# Nanobody variants against zebrafish Protogenin A

The target was an Ig-like domain of Protogenin A from Danio rerio: STFTQQPASIIVMEGSVARFTCKITATPPPIITWEFNRVTLPLATERITVLPSGVLQIQGVEQRDAGSYRCVAANIVSRRRSTEATLT

The starting nanobody, numbered sequentially rather than by an antibody scheme, was: QLQLVESGGGLVQAGGSLRLSCTASGSAIAMGWFRQGPGKEREFVASIQVASGRTYYADSVKGRFTISRDNAKNTLYLQMNSLKSEDTAVYYCAALQYIPGTALAHHWGKGTRVTVSS

Every structure and binding outcome here was computed, and none was measured.

## CDR3 and the target's strands

Step 1 introduced L104V and H106T, giving a poorer predicted binder than the starting design, which served as the baseline. Both positions lay in CDR3, the nanobody's third binding loop. Leu104 had rested against the target's Thr33, Val72 and Arg79, while His106 had hydrogen-bonded to the target backbone at Asn75. The shorter replacements may have failed to reach these partners, but the variant could not be placed reliably.

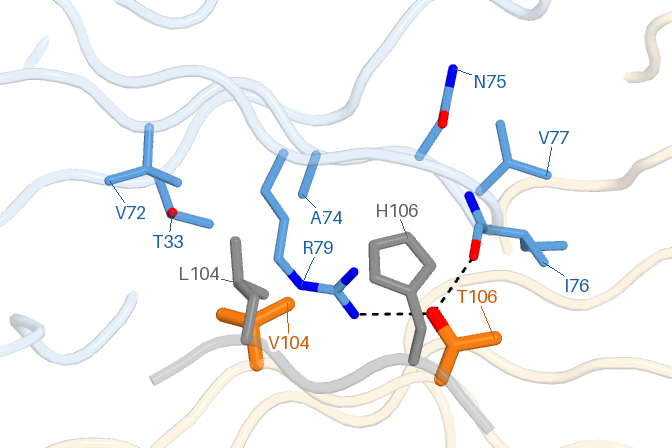
H106T and L104V near target Thr33, Asn75 and Arg79, with old side chains gray, new ones orange and target residues blue. Dashes in these pictures mark polar contacts in a single prediction; the text counts only contacts that most of the models share.

Step 2 combined A94W, G101L and H106F, and was predicted to impair binding severely. Ala94, at the base of CDR3, had sat against target Ile76, and Gly101, farther along the loop, had shared a backbone hydrogen bond with target Thr40. Tryptophan may have been too large for the alanine's space, though no dependable model of the new complex was available to show this.

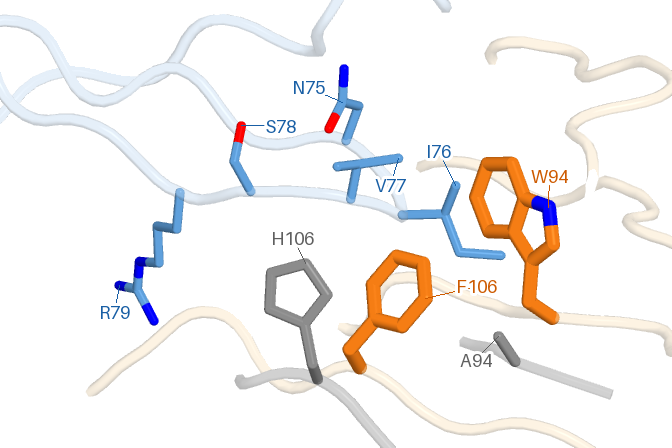
H106F and A94W beside the target stretch from Asn75 to Arg79.

With G32M and L104Y in step 3, the nanobody was far less likely to bind, by the model. Its Gly32, just after CDR1, had only grazed target Ile76, and its Leu104 had lain across the target's strands. Both mutations added bulk, so crowding was a plausible cause, but the new contacts remained uncertain.

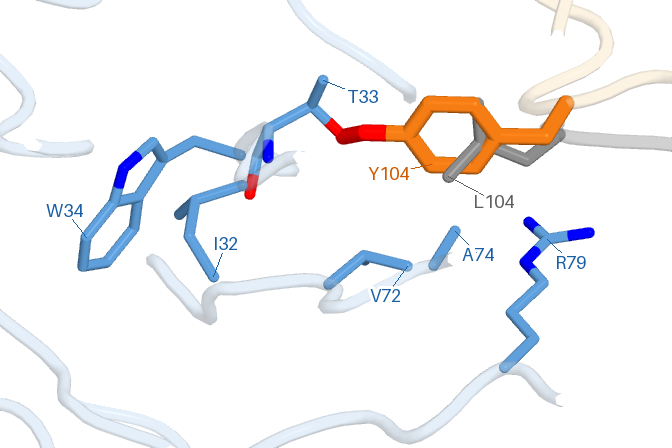
L104Y among target Thr33, Val72, Ala74 and Arg79.

Step 4 tried L96W, G101H and H106L, which made a much poorer predicted binder. In CDR3, Leu96 had fitted against target Ala74 and Asn75, where a broad indole ring may not have had room. Leucine at 106 also lacked histidine's hydrogen-bonding groups. With the variant's position unresolved, no single mutation could be blamed.

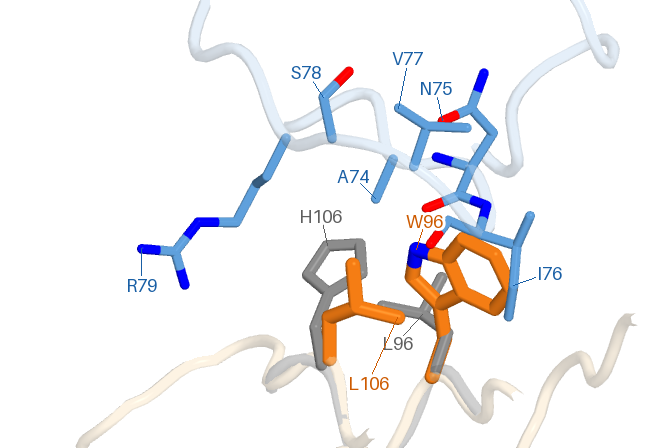
L96W and H106L, laid onto the earlier design's pose, near target Ala74, Asn75 and Ile76.

In step 5, Q49I and H106F were predicted to impair binding. Gln49, in CDR2, had touched target Ile31, so isoleucine looked chemically reasonable there. Phenylalanine kept a ring at binder position 106 but had no side-chain donor for the backbone of target Asn75. That may have mattered, although the model offered no trustworthy arrangement of the two proteins.

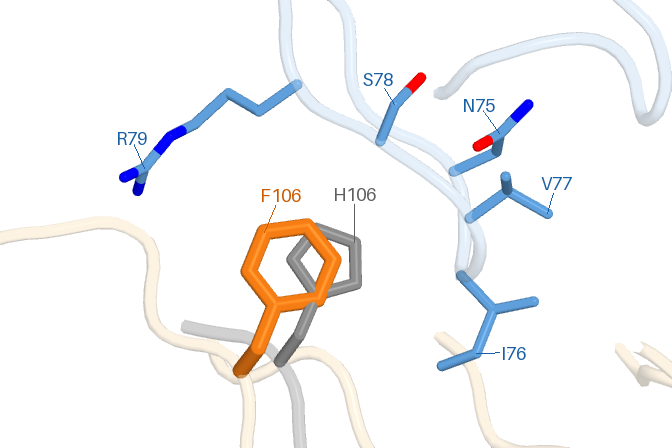
H106F next to target Asn75, Ile76 and Ser78.

Step 6 brought Y98G, G101L and H106Y, leaving the design less likely to bind, by the model. The binder's Tyr98 had spread over target Thr33, Thr40, Pro42 and Leu43 and hydrogen-bonded to the backbone of Leu41. Glycine removed that whole side chain and probably loosened CDR3, but the resulting contacts could not be established. The starting design was still the baseline.

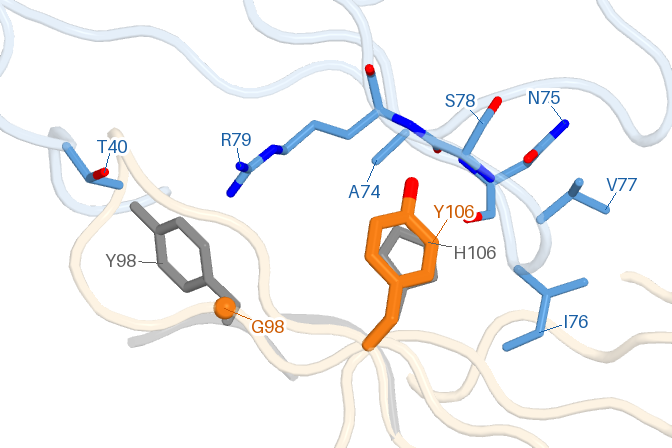
H106Y and Y98G, superposed on the earlier design's pose, with target Thr40, Asn75 and Arg79.

Step 7 made I29T, A103E and H106Y, producing a better predicted binder that became the baseline. Tyr106 kept the hydrogen bond to the target's Asn75 backbone, added one to the Ser78 backbone, and leaned on Ile76 and Arg79. Its longer, hydroxyl-tipped side chain seemed suited to that stretch of backbone. In CDR1, Thr29 met target Ile31 as isoleucine had, while the binder's Glu103 came close to the like charge of target Glu35. Binder Phe44, Gln49 and Tyr98 lost contact with target Pro28, Ile31 and Thr40, respectively. Tyr106 was a plausible contributor, but it was not tested alone, and step 6 showed that it was no guarantee.

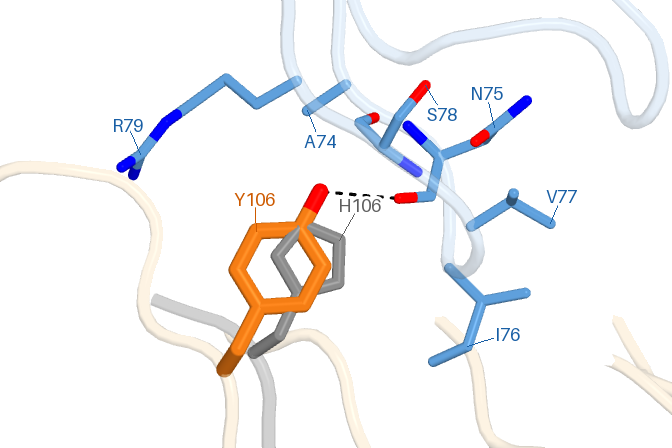
H106Y alongside target Asn75, Ile76, Ser78 and Arg79.

## Around target Ile76 and Ala74

Step 8 added G32K and E103Y to this baseline and was predicted to impair binding sharply. Replacing the binder's Glu103 removed a possible repulsion from target Glu35, but also a charge that could pair with nearby target arginines. Lysine at binder position 32 may have forced a long, charged chain toward hydrophobic target Ile76. Neither idea could be checked, since the model settled on no clear binding mode.

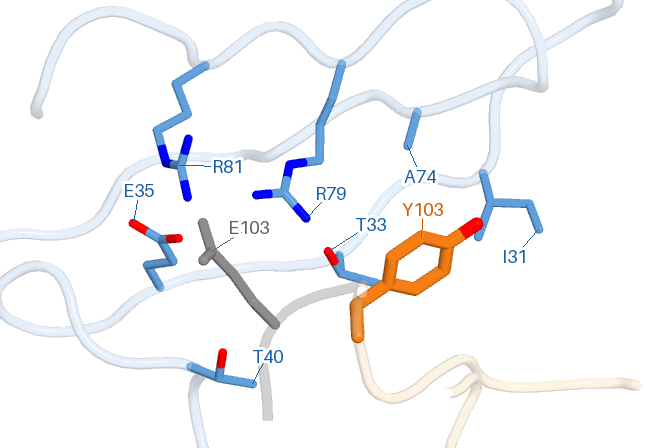
E103Y with target Glu35, Thr40, Arg79 and Arg81.

G32M, S47L and Y106Q, in step 9, yielded a far poorer predicted binder. The binder's small Gly32 and Ser47 had both bordered target Ile76, and enlarging them may have filled space that it needed. Glutamine at 106 could still form hydrogen bonds but lacked tyrosine's flat packing surface. Where the new side chains lay was uncertain.

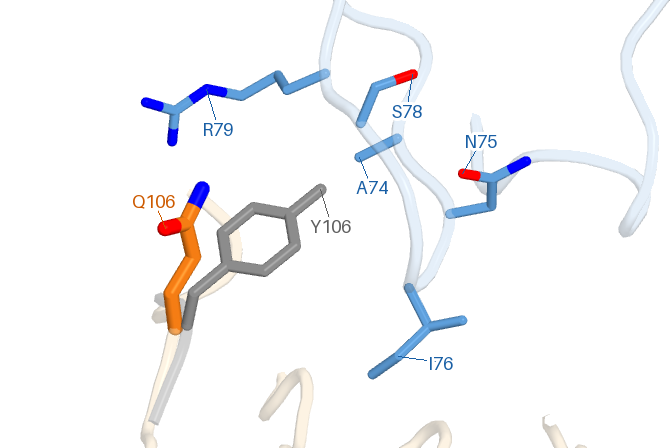
Y106Q, overlaid on the earlier design's pose, beside target Asn75, Ile76, Ser78 and Arg79.

After A95Y and Y98T in step 10, the design was much less likely to bind, by the model. Binder Ala95 had made only glancing contact with target Ile76, whereas binder Tyr98 had reached target Thr33 and Leu43. Threonine was probably too short to do the same, and a ring at 95 may have disturbed the base of CDR3. No reliable complex emerged to distinguish these explanations.

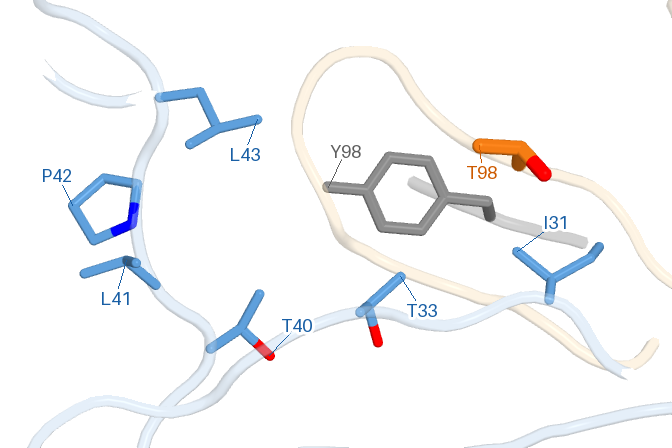
Y98T near target Thr33, Pro42 and Leu43.

Step 11 tested T29V and L104I, which left predicted binding essentially unchanged. Val29 preserved the contact with target Ile31, suggesting that threonine's hydroxyl was dispensable. Ile104 kept leucine's contact with target Ala74 and gained Thr33, but lost the hydrogen bond from its own backbone to target Arg79. These similarly sized side chains appeared to be tolerated, though neither was carried forward.

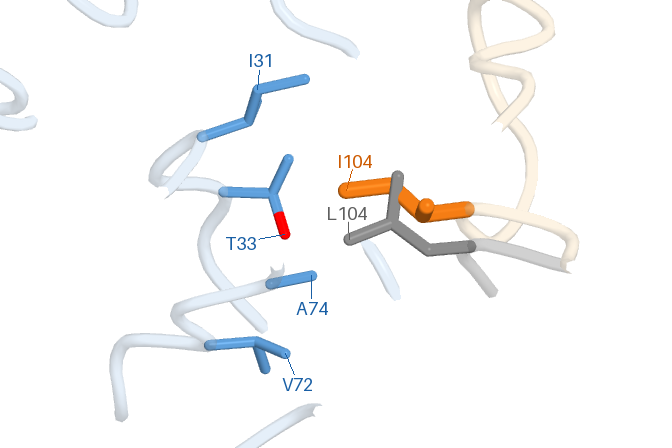
L104I facing target Ile31, Thr33, Val72 and Ala74.

Step 12 paired Q49Y with L96K, and the result was a much poorer predicted binder. The binder's Gln49 had by now lain at the margin, near target Pro28 and Pro29, while its Leu96 still covered target Ala74 and Asn75. Burying a lysine charge beside alanine would probably be costly. The variant's placement was unreliable, however, and the tyrosine may have contributed too.

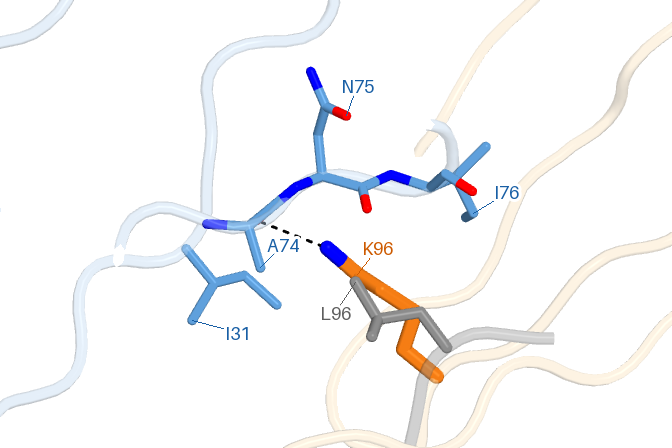
L96K close to target Ile31, Ala74, Asn75 and Ile76.

In step 13, L96Y, Y98R and T102V were predicted to impair binding greatly. Two CDR3 contacts were altered at once: the leucine against target Ala74 became a larger ring, and the tyrosine against target Leu43 became a charged chain. Either seemed a likelier cause than replacing binder Thr102, which had merely skimmed target Thr40, but the new interface could not be resolved.

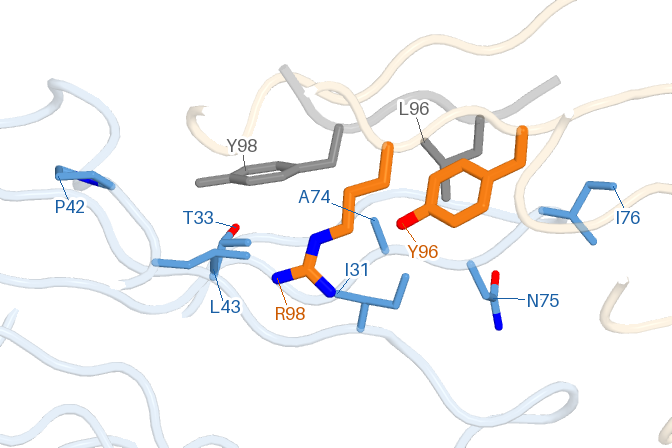
L96Y and Y98R with target Thr33, Leu43, Ala74 and Asn75.

Step 14 used L96Q and T102S, making the nanobody far less likely to bind, by the model. Serine was a mild change at a peripheral position, so suspicion fell on exchanging leucine for polar glutamine opposite target Ala74 and Asn75. Although no firm structure supported it, a need for a medium-sized hydrophobic residue at 96 also fitted the tryptophan, lysine and tyrosine variants. The step 7 design remained the baseline.

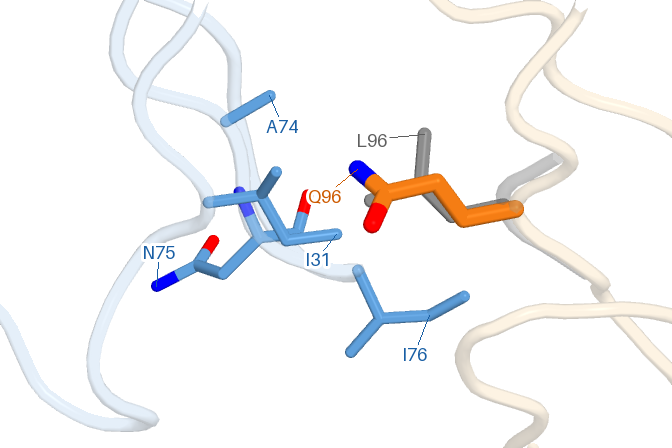
L96Q, placed on the earlier design's pose, by target Ile31, Ala74, Asn75 and Ile76.

## The surface between target Thr40 and Arg79

Step 15 introduced A30S and L104M, which were predicted to improve binding and were both carried into the baseline. Met104 extended leucine's contact with target Ala74 to Ile31 and Thr33, though its backbone no longer hydrogen-bonded to target Arg79. Ser30, in CDR1, only brushed target Ile76, as alanine had. Flexible methionine may have followed the strand surface more closely, but its effect was not separated from the serine's.

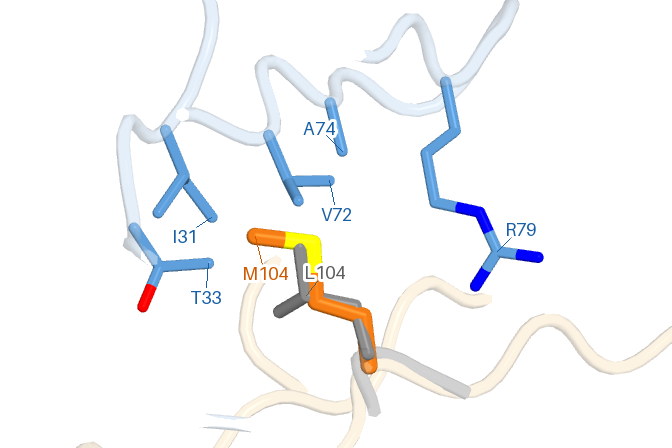
L104M with target Ile31, Thr33, Ala74 and Arg79.

Step 16 restored two starting residues through E103A and Y106H, giving a far poorer predicted binder. In the baseline, Glu103 had hydrogen-bonded to target Thr40 and formed a salt bridge with Arg81, despite the nearby Glu35. Alanine could do neither. His106 kept the bond to the target's Asn75 backbone but lost the one to Ser78, along with the packing against Arg79. Elsewhere, binder Met104 left target Thr33 and binder Phe44 regained target Pro28. The reversal supported the value of Glu103 and Tyr106 together, without dividing the credit.

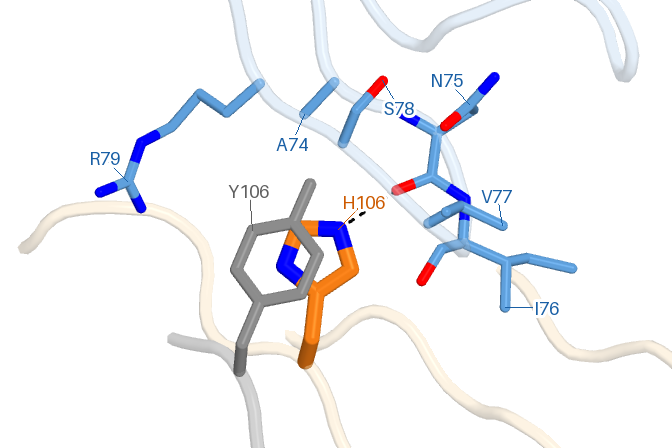
Y106H beside target Asn75, Ile76, Ser78 and Arg79.

With G101Q and T102A in step 17, the design was less likely to bind, by the model. The binder's Gly101 had lightly bordered the target loop from Thr40 to Leu43, with its neighbour Thr102 also near target Thr40. Neither replacement held a consistent contact. The nanobody shifted, and its Tyr106 stopped packing against target Asn75. Glycine may have allowed a CDR3 turn that larger residues disfavored, in keeping with the earlier leucine and histidine variants at 101.

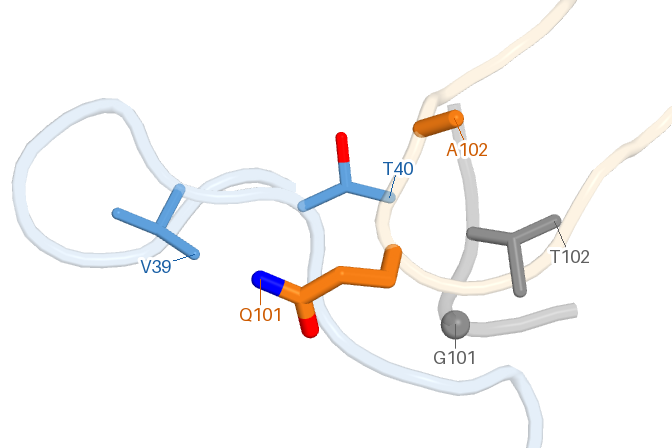
G101Q and T102A near target Val39 and Thr40, with the old binder laid onto the new pose.

Step 18 applied T102G and M104L, and the variant was a better predicted binder, replacing the step 15 design as baseline. Leu104 retained contact with target Ile31, gave up Thr33 and Ala74, and recovered the backbone hydrogen bond to Arg79. Gly102 hardly met the target, but the adjacent Glu103 settled against target Thr40 and switched its salt bridge from Arg81 to Arg79. Binder Tyr98 lost touch with target Thr33. Glycine may have let the loop rearrange, so the preferred residue at 104 could have depended on its neighbours.

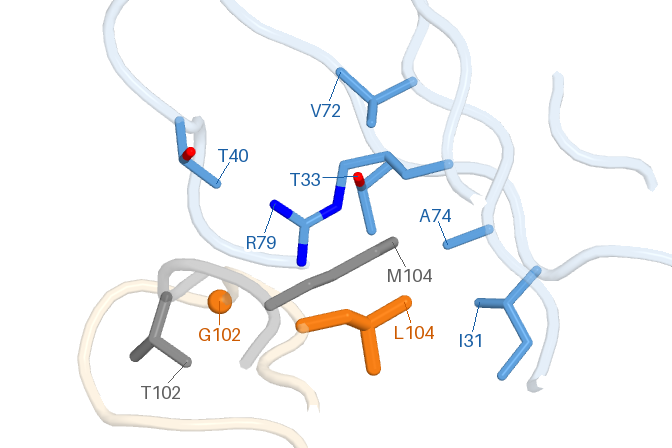
M104L and T102G among target Ile31, Thr33, Thr40 and Arg79.

Step 19 combined Y56N, E103D and Y106I, which were predicted to impair binding heavily. Ile106 touched only target Ile76, losing tyrosine's hydrogen bonds to the backbone of Asn75, Ser78 and Arg79. Asp103 stayed against target Thr40 but lost the Arg79 salt bridge, perhaps because it was shorter. Asn56, beside CDR2, met target Pro28, whereas the tyrosine ring had also covered Pro29. Binder Arg54 picked up that proline, but binder Phe34, Phe44 and Leu96 lost target Val77, Ile76 and Ala74, respectively, suggesting a wider loosening.

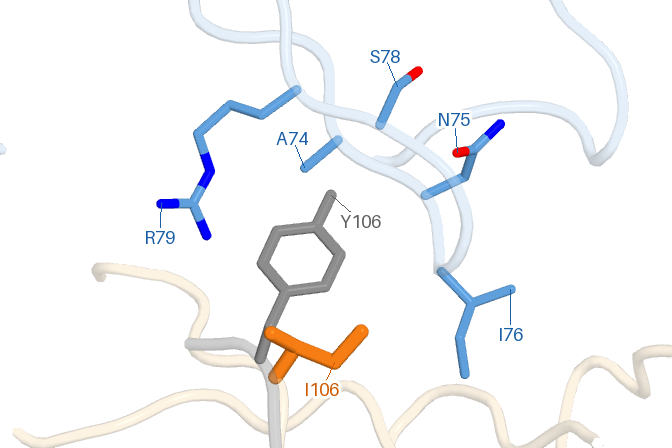
Y106I opposite target Asn75, Ile76, Ser78 and Arg79.

## The whole interface

The best design came from step 18 and carried I29T, A30S, T102G, A103E and H106Y. It was a far better predicted binder than the start, with an interface modelled at moderate confidence.

Its sequence was: QLQLVESGGGLVQAGGSLRLSCTASGSATSMGWFRQGPGKEREFVASIQVASGRTYYADSVKGRFTISRDNAKNTLYLQMNSLKSEDTAVYYCAALQYIPGGELAYHWGKGTRVTVSS

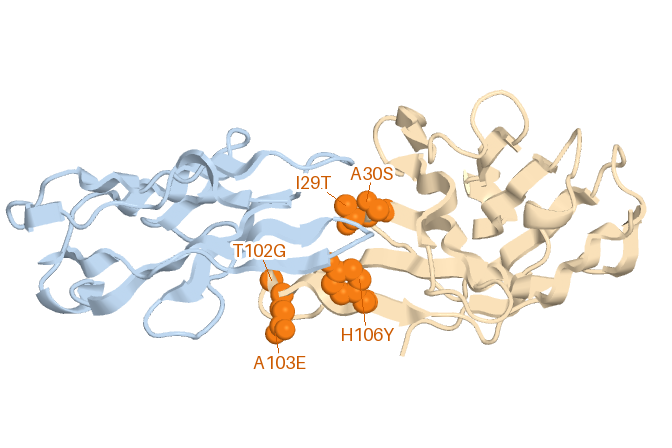
The final complex, with the target pale blue, the binder pale orange and side chains that differ from the start as orange spheres.

The predictions favored a close, mostly hydrophobic fit around target Ile76 and Val77. The binder's aromatic Phe34 and Phe44 met both, and its small Ser30 and Ala94 lay against Ile76. Nearby, its aliphatic Leu96 covered target Ala74 and Asn75. Aromatic rings also served on the target's other loops, with binder Tyr56 against Pro28 and Pro29 and binder Tyr98 against Leu43.

Around target Arg79, the predictions favored a tyrosine at binder position 106 to hydrogen-bond to the strand backbone, together with a glutamate at 103 for the salt bridge. Target Ile31 was served by a compact branched residue at 29 and a medium-sized hydrophobic one at 104, and glycines at 101 and 102 appeared to suit the loop.

The predictions disfavored designs with added bulk at binder positions 32, 47, 94 or 95, polar or aromatic replacements for Leu96, or the loss of Tyr98, Gly101 or Tyr106. Because every step changed several residues, these preferences were inferred from combinations and were firmest where the same pattern recurred.